Client: The target is a protein encoded by the linear plasmid pSKL of the yeast S. kluyveri, possibly a single domain: MTKKQINKALNSLTNSIINDIIEKIDDLEISDDEKESIKDVVKSYNKTKTRSPPKIPLEKQCKELCKNGNKCTVPKCYNGICWAHMSKSEREEYRLIKEAKIQTK

The starting design is an 86-residue minibinder: QKLLELFEEALDMIEENPDLDEEFMEQLHFIGGLKQSLDEVIEEILGKSGRSSATINDIKEKFEEILEKNLKKFMKFIKKVKKEQQ

Here is the predicted structure of the unmutated complex.
């Protein structure tokens, strides 16, 4: 019961994000060709049930393996890994580095 | 910056609530990947067309706000559901 409620809410979250982003793209003061190019990124996420990111260059992908043994395809953000693959201490380190950059102005 | 703080809070929720583990983690991967991919395509498309850095950054922030708003609503709902389970 609780897992069913959570999964329903997760699907609703995904749909709401996609719809809100497409609405925002349509509101931008940019050309129709530019709108379609940006929408293609969003539609690529909407088309797959695996929730994989769109095809990005291998060099930008997280270097870790998922728990199932497959190559992680999520964009890296720190030390060559995505946010979700960082340990608690790595996430804290990343946050402190970002805060230090803001304050060193 | 605020999206990263929400991610940290969400990861703490996952560690404290095993029921959320697989599906919520996948959703965070989706949000993070989407944000990164949007930032890259916006830089590529609008940077090549001569838009200023300020305009590009403003657009990136608007998308980040959408992701923040939606993640906040979801986390609020999850907290409400967990609170009502007794």
């Amino acid at each position: 019961m609780t897992k069913k409620q959570i999964n329903k809410a997760l699907n609703s979250l995904t749909n709401s994000i996609i719809n809100d982003i497409i609405e925002k793209i349509d509101d931008l003061e940019i050309s129709d060709d530019e709108k379609e190019s940006i929408k293609d990124v969003v539609k690529s996420y909407n088309k797959t049930k695996t929730r994989s990111p769109p095809k990005i260059p291998l060099e930008k992908q997280c270097k870790e393996l998922c728990k199932n043994g497959n190559k992680c395809t999520v964009p890296k953000c720190y030390n060559g890994i995505c946010w979700a693959h960082m340990s608690k201490s790595e996430r804290e380190e990343y946050r402190l580095i970002k805060e230090a950059k803001i304050q060193t102005k | 910056q605020k999206l990263l703080e929400l991610f940290e809070e969400a990861l703490d929720m996952i560690e404290e609530n095993p029921d959320l583990d697989e599906e919520f983690m996948e959703q965070l991967h989706f949000i993070g990947g989407l944000k990164q991919s949007l930032d890259e395509v916006i830089e590529e498309i609008l940077g090549k067309s001569g838009r200023s850095s300020a305009t590009i950054n403003d657009i990136k922030e608007k998308f980040e706000e959408i992701l923040e708003k939606n993640l906040k609503k979801f986390m609020k709902f999850i907290k409400k559901v967990k609170k009502e389970q007794q």

Where do they meet?

Consultant: Binder helices 2 and 3 cover a largely hydrophobic, helical face of the target, including Leu10, Leu13, Ile17, Ile21, Ile38 and Tyr45, bordered by Asp20 and Glu34. Helix 1 reaches target Trp83 and Arg91. All structures and binding changes here come from a model's predictions of each interface, not from measurement.

Client: What does F30L do to the binder?

Consultant: Phe30, in helix 2, rests against target Thr14, Ile17, Ile18 and Tyr45. Predicted binding is about the same with leucine. It keeps only Tyr45, so the ring's wider reach seems dispensable. The starting sequence remains the working design, which changes only when a mutant improves on it.

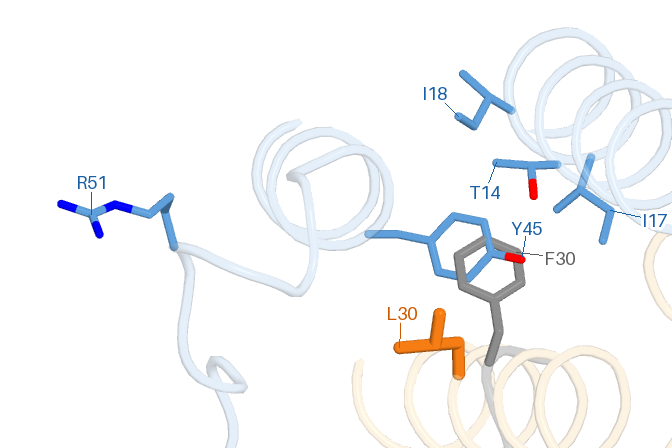
F30L beside target Thr14, Ile17, Ile18 and Tyr45, with the old side chain gray, the new one orange and target residues blue. Dashes in these pictures mark polar contacts in a single prediction; the text goes by what most predictions agree on, which may be fewer bonds.

Client: And F63I, in helix 3?

Consultant: Phe63 touches target Ile21, Lys24, Ile25 and Leu28. The modelled interface holds steady. Isoleucine retains just Ile21, while binder Ile42 and Arg51 pick up target Ile38 and Ile30, respectively, perhaps compensating.

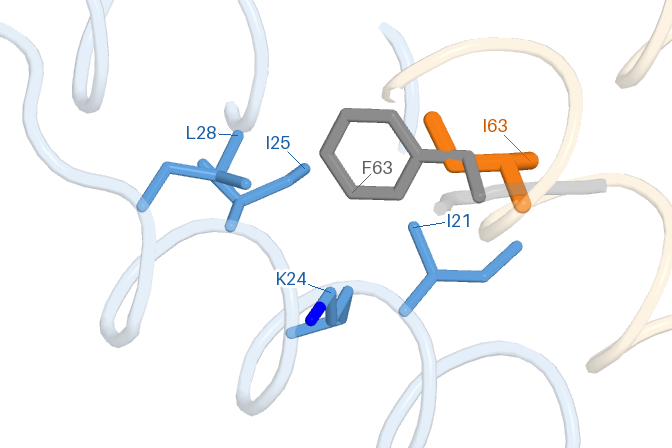
F63I among target Ile21, Lys24, Ile25 and Leu28.

Client: What about shortening an acid with E15D?

Consultant: Glu15, in helix 1, has no lasting target contact. There is no predicted gain or loss. Aspartate keeps the charge and likewise finds no partner.

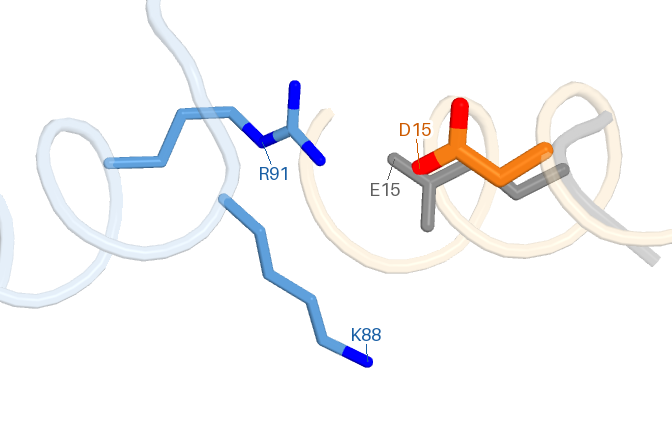
E15D with target Lys88 and Arg91.

Client: How does K62R fare?

Consultant: Lys62, in helix 3, lies against target Lys24 despite their like charges. The mutant is expected to bind about as well. Arginine preserves both the contact and the potential repulsion.

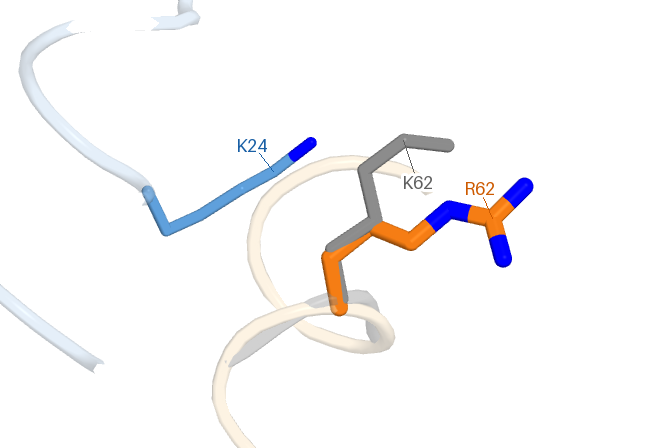
K62R near target Lys24, with the old binder overlaid on the new pose.

Client: And the same exchange at K69R?

Consultant: Lys69, further along helix 3, forms a salt bridge with target Asp20. The prediction is essentially unchanged. Arginine makes the same bridge, suggesting that either positive side chain serves.

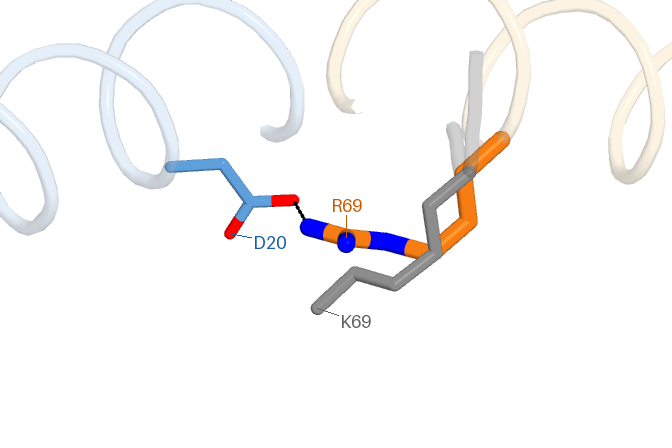
K69R opposite target Asp20.

Client: What happens with R51T and F74L together?

Consultant: Loop residue Arg51 pairs with target Glu34, and Phe74 in helix 3 covers target Ala9, Leu10 and Leu13. By the model, binding is about as likely as before. Threonine gives up the salt bridge and leucine keeps only Leu13. Binder Lys73 now also meets that leucine, possibly offsetting the losses.

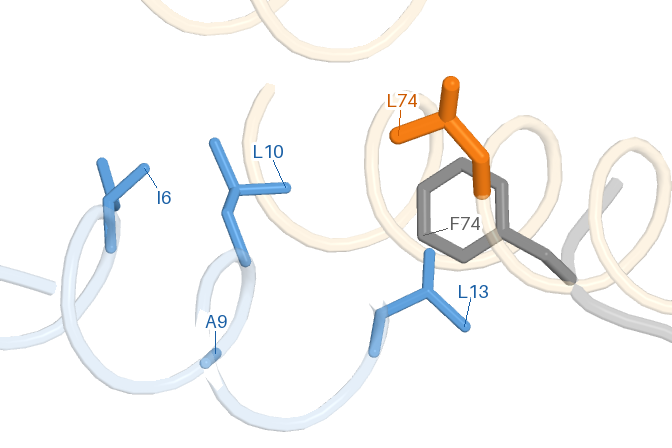
F74L with target Ile6, Ala9, Leu10 and Leu13.

Client: What does L38H do?

Consultant: Leu38, in helix 2, sits against target Ile21. This mutant is predicted to bind worse. Histidine contacts target Tyr45 instead, and although some contacts form elsewhere, binder Phe30, Val41 and Phe63 lose target Ile17, Ile38 and Leu28, respectively. A polar ring probably fits poorly in this hydrophobic patch and unsettles its neighbours.

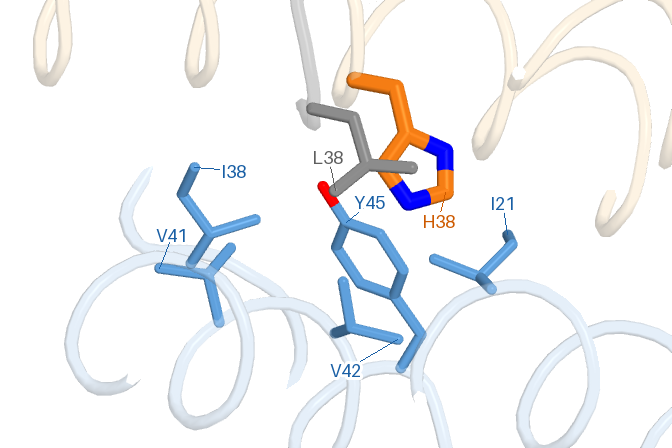
L38H amid target Ile21, Ile38, Val41, Val42 and Tyr45.

Client: And I42T, a turn further along?

Consultant: Ile42 only grazes target Ile38. The modelled interface improves, and I42T enters the working design. Threonine is just as marginal a contact, while binder Arg51 gains target Ile30. That contact also appeared with F63I and L38H, neither of which improved, so the contacts don't explain the gain.

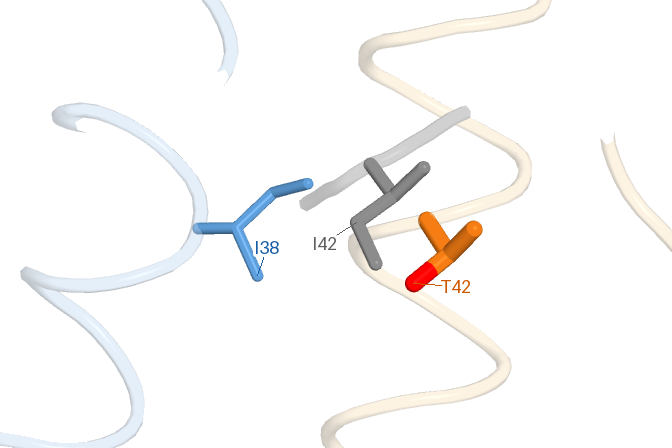
I42T next to target Ile38.

Client: How does I66V compare with that new working design?

Consultant: Ile66, in helix 3, meets target Asp20, Ile21 and Lys24. Predicted binding stays level. Valine reaches the same residues, so the extra carbon appears unnecessary.

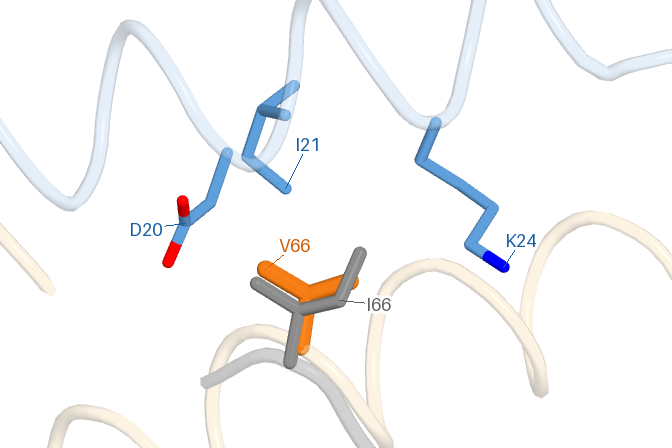
I66V against target Asp20, Ile21 and Lys24.

Client: What about E23R with G32H?

Consultant: Both are in helix 2. In the working design Glu23 touches target Lys3, and Gly32 has no steady partner. The pair brings a predicted gain, and both are carried forward. Arg23 lies along target Leu10 and hydrogen-bonds to Asn11. His32 meets target Trp83, as do binder Glu8 and Leu11, though binder Leu4 lets go. Binder Asp21 also gains a salt bridge to target Lys3. Fuller coverage of the tryptophan and the new polar contacts could each help, so neither substitution gets sole credit.

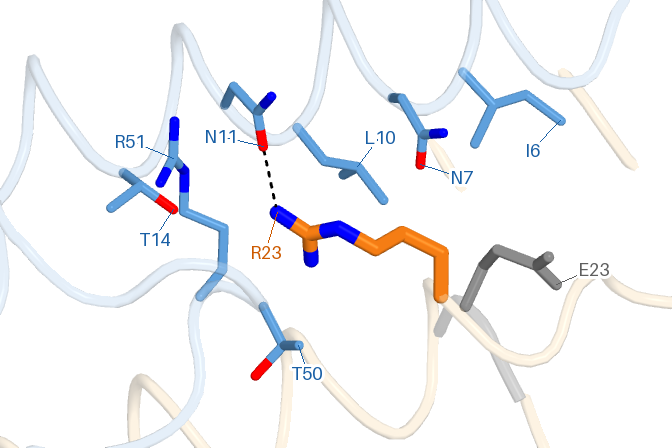
E23R with target Asn7, Leu10, Asn11 and Thr14.

Client: What comes of N70H?

Consultant: Asn70, in helix 3, touches target Leu13 and Ile17 and hydrogen-bonds to Asp20. The mutant is expected to be a comparable binder. Histidine keeps all of that and adds target Ser16, apparently filling the same role.

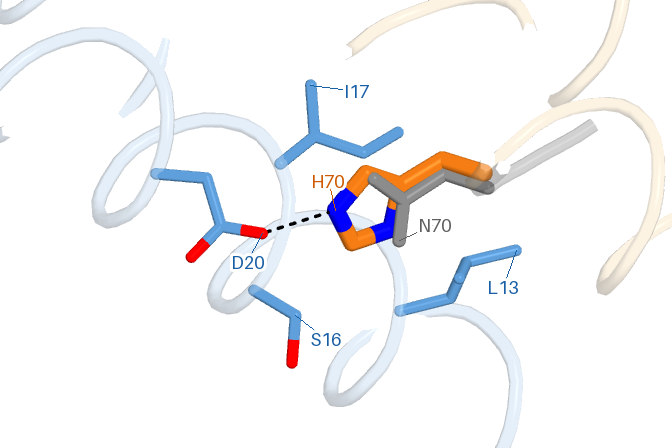
N70H beside target Leu13, Ser16, Ile17 and Asp20.

Client: Suppose E22Y accompanies the reversal R23E?

Consultant: Glu22, in helix 2, has no stable contact, while Arg23 engages target Leu10 and Asn11. The modelled interface is about as good. Tyr22 finds no partner, and Glu23 touches target Asn7. This hints that His32 mattered more in the earlier gain, though the added tyrosine clouds the comparison. The working design keeps Arg23.

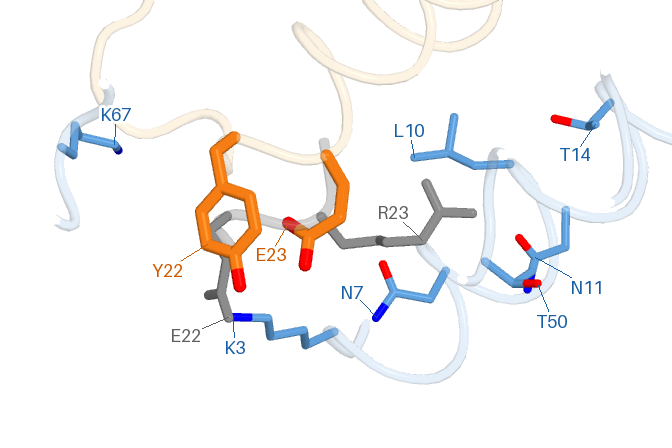
R23E and E22Y with target Lys3, Asn7, Leu10 and Asn11.

Client: And E26M plus K73R?

Consultant: Glu26, in helix 2, skims target Thr50 and Arg51, and Lys73, in helix 3, leans on target Leu13. The prediction hardly moves. Methionine settles against target Ser52 and Pro53, while arginine only brushes target Leu13, Ser16 and Asp20. The effects may cancel, or both may be small.

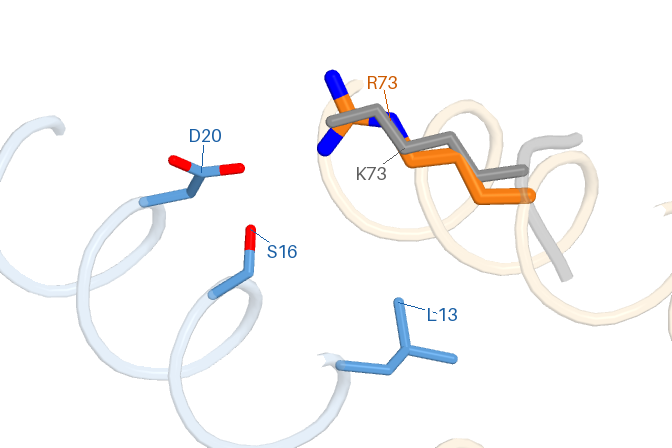
K73R near target Leu13, Ser16 and Asp20.

Client: How about E22K with F74A?

Consultant: Glu22 is unengaged, while Phe74 covers target Leu10 and Leu13. This mutant is predicted to bind similarly. Lys22 stays free, and alanine scarcely reaches Leu13. Binder Leu20 and Phe77 gain target Ile6, which may compensate. As with F74L, the ring seems replaceable.

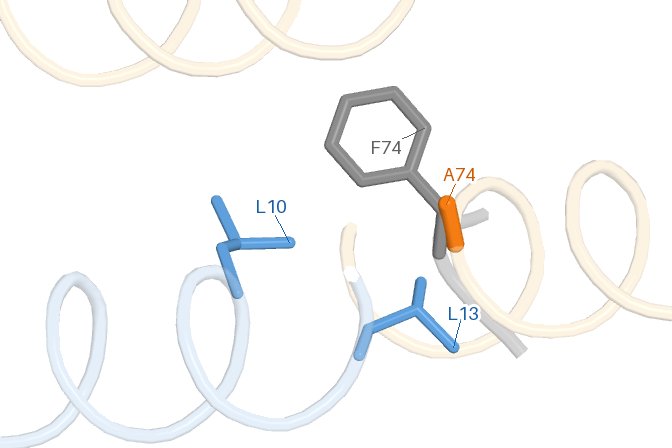
F74A facing target Leu10 and Leu13.

Client: What do D21K and Q36E do?

Consultant: Loop residue Asp21 bridges to target Lys3, and Gln36, in helix 2, lightly touches target Pro75, Lys76 and Cys77. The modelled interface deteriorates. Lys21 has no steady contact, Glu36 meets target Pro75, and binder Asp12 loses its salt bridge with target Lys88. Reversing the charge near Lys3 is a plausible cause, but Q36E could contribute.

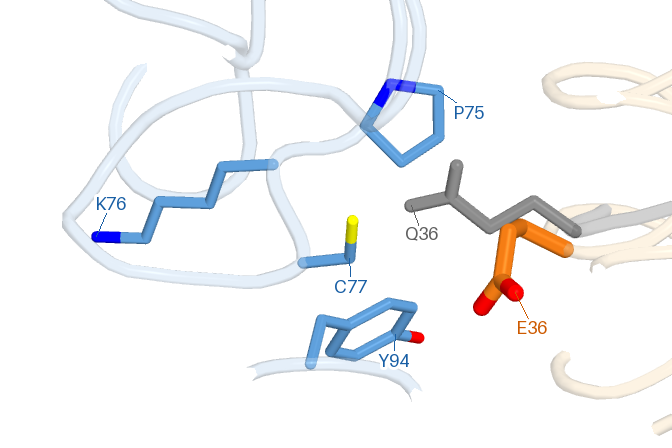
Q36E with target Pro75, Lys76, Cys77 and Tyr94.

Client: And the charge reversal K79E?

Consultant: Lys79, in helix 3, makes no regular contact with the target. Expected binding is much the same. Glutamate makes none either, so this position is probably too remote to matter.

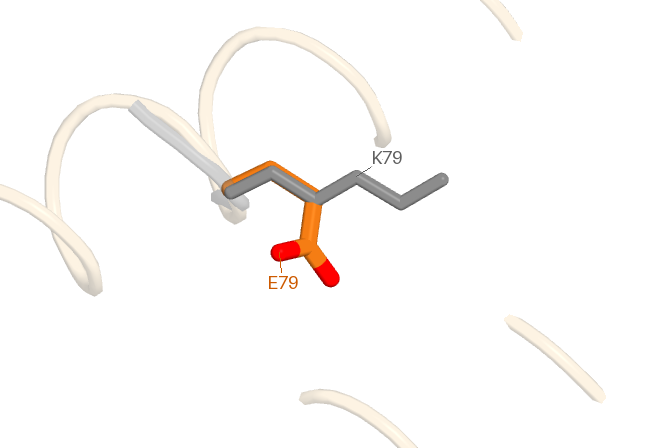
K79E, with no target residue close enough to show.

Client: What about Q1I with K73I?

Consultant: Gln1, at the binder's tip, grazes target Arg95 and Glu99, and Lys73 rests on target Leu13. The result is a predicted loss. Ile1 reaches target Ile102, while Ile73 nearly loses Leu13. K73R also loosened that contact without a net penalty, so that alone is a poor explanation, and either isoleucine could be responsible.

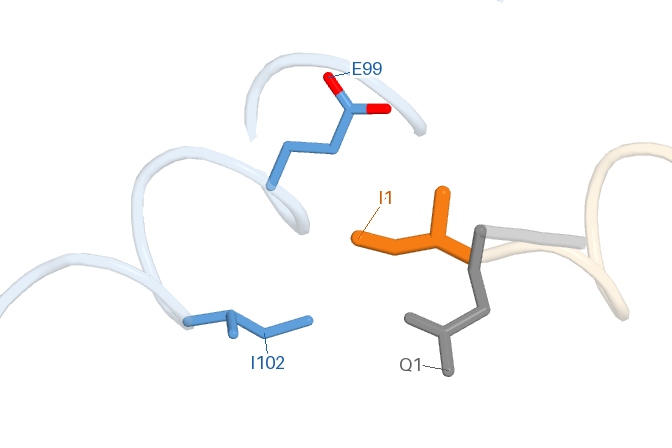
Q1I beside target Glu99 and Ile102.

Client: How do D12Y and D39E fare?

Consultant: Asp12, in helix 1, pairs with target Lys88, while Asp39, in helix 2, has no settled partner. By the model, the mutant is about equally likely to bind. Tyrosine drops the bridge, Glu39 just reaches target Lys98, and binder Arg23 adds a hydrogen bond to target Asn7. The Lys88 bridge appears optional.

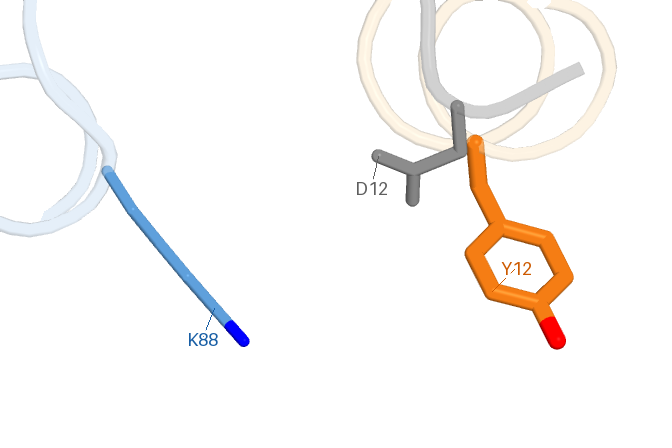
D12Y near target Lys88.

Client: And L4Y?

Consultant: Leu4, in helix 1, has no persistent target contact in the working design. Predicted binding again stays level. Tyrosine lies against target Arg95 and binder Glu40 bridges to target Lys98, but binder Glu8 and Asp12 lose target Trp83 and Lys88, respectively. It looks like an even trade.

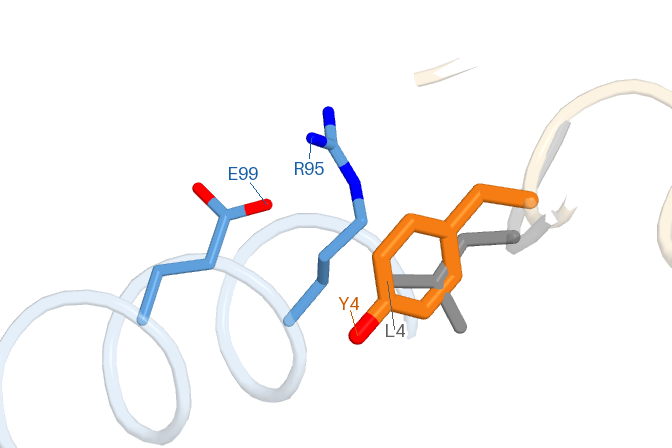
L4Y with target Arg95 and Glu99.

Client: Which design is best overall?

Consultant: The one carrying E23R, G32H and I42T, which has a confidently modelled interface and is predicted to bind better than the start: QKLLELFEEALDMIEENPDLDERFMEQLHFIHGLKQSLDEVTEEILGKSGRSSATINDIKEKFEEILEKNLKKFMKFIKKVKKEQQ

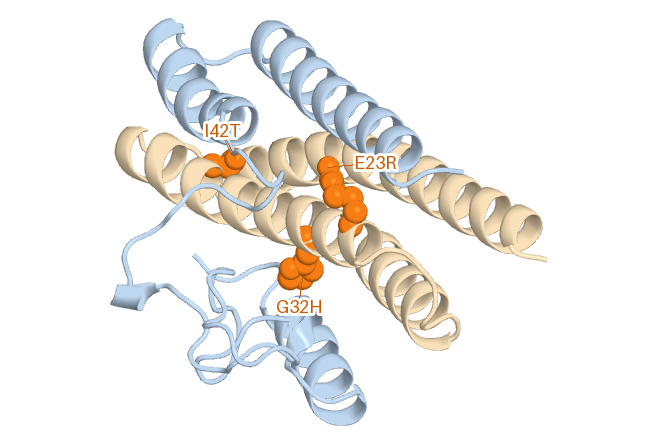
The final complex, with the target pale blue, the binder pale orange and side chains that differ from the start as orange spheres.

Client: So what does this target want from a binder?

Consultant: The predictions favor a hydrophobic face on helices 2 and 3. Binder Phe30, Ile31, Leu34, Leu38, Val41, Phe63 and Ile66 cover the patch around target Ile17, Ile21, Ile38 and Tyr45. Smaller hydrophobic side chains are tolerated at binder positions 30, 63, 66 and 74 in separate mutants, and threonine is preferred to isoleucine at the peripheral position 42. A second patch gathers binder Phe7, Leu11, Leu28 and His32 around target Trp83. The histidine is favored in combination with Arg23, though the arginine seems replaceable.

At the edges, the model pairs a positive side chain at binder position 69 and a hydrogen-bond donor at 70 with target Asp20, and an acid at 21 with target Lys3. The predictions argue against histidine at position 38, where a nonpolar side chain seems needed, and against the pairs D21K with Q36E and Q1I with K73I. Extra contacts alone do not reliably bring a predicted gain.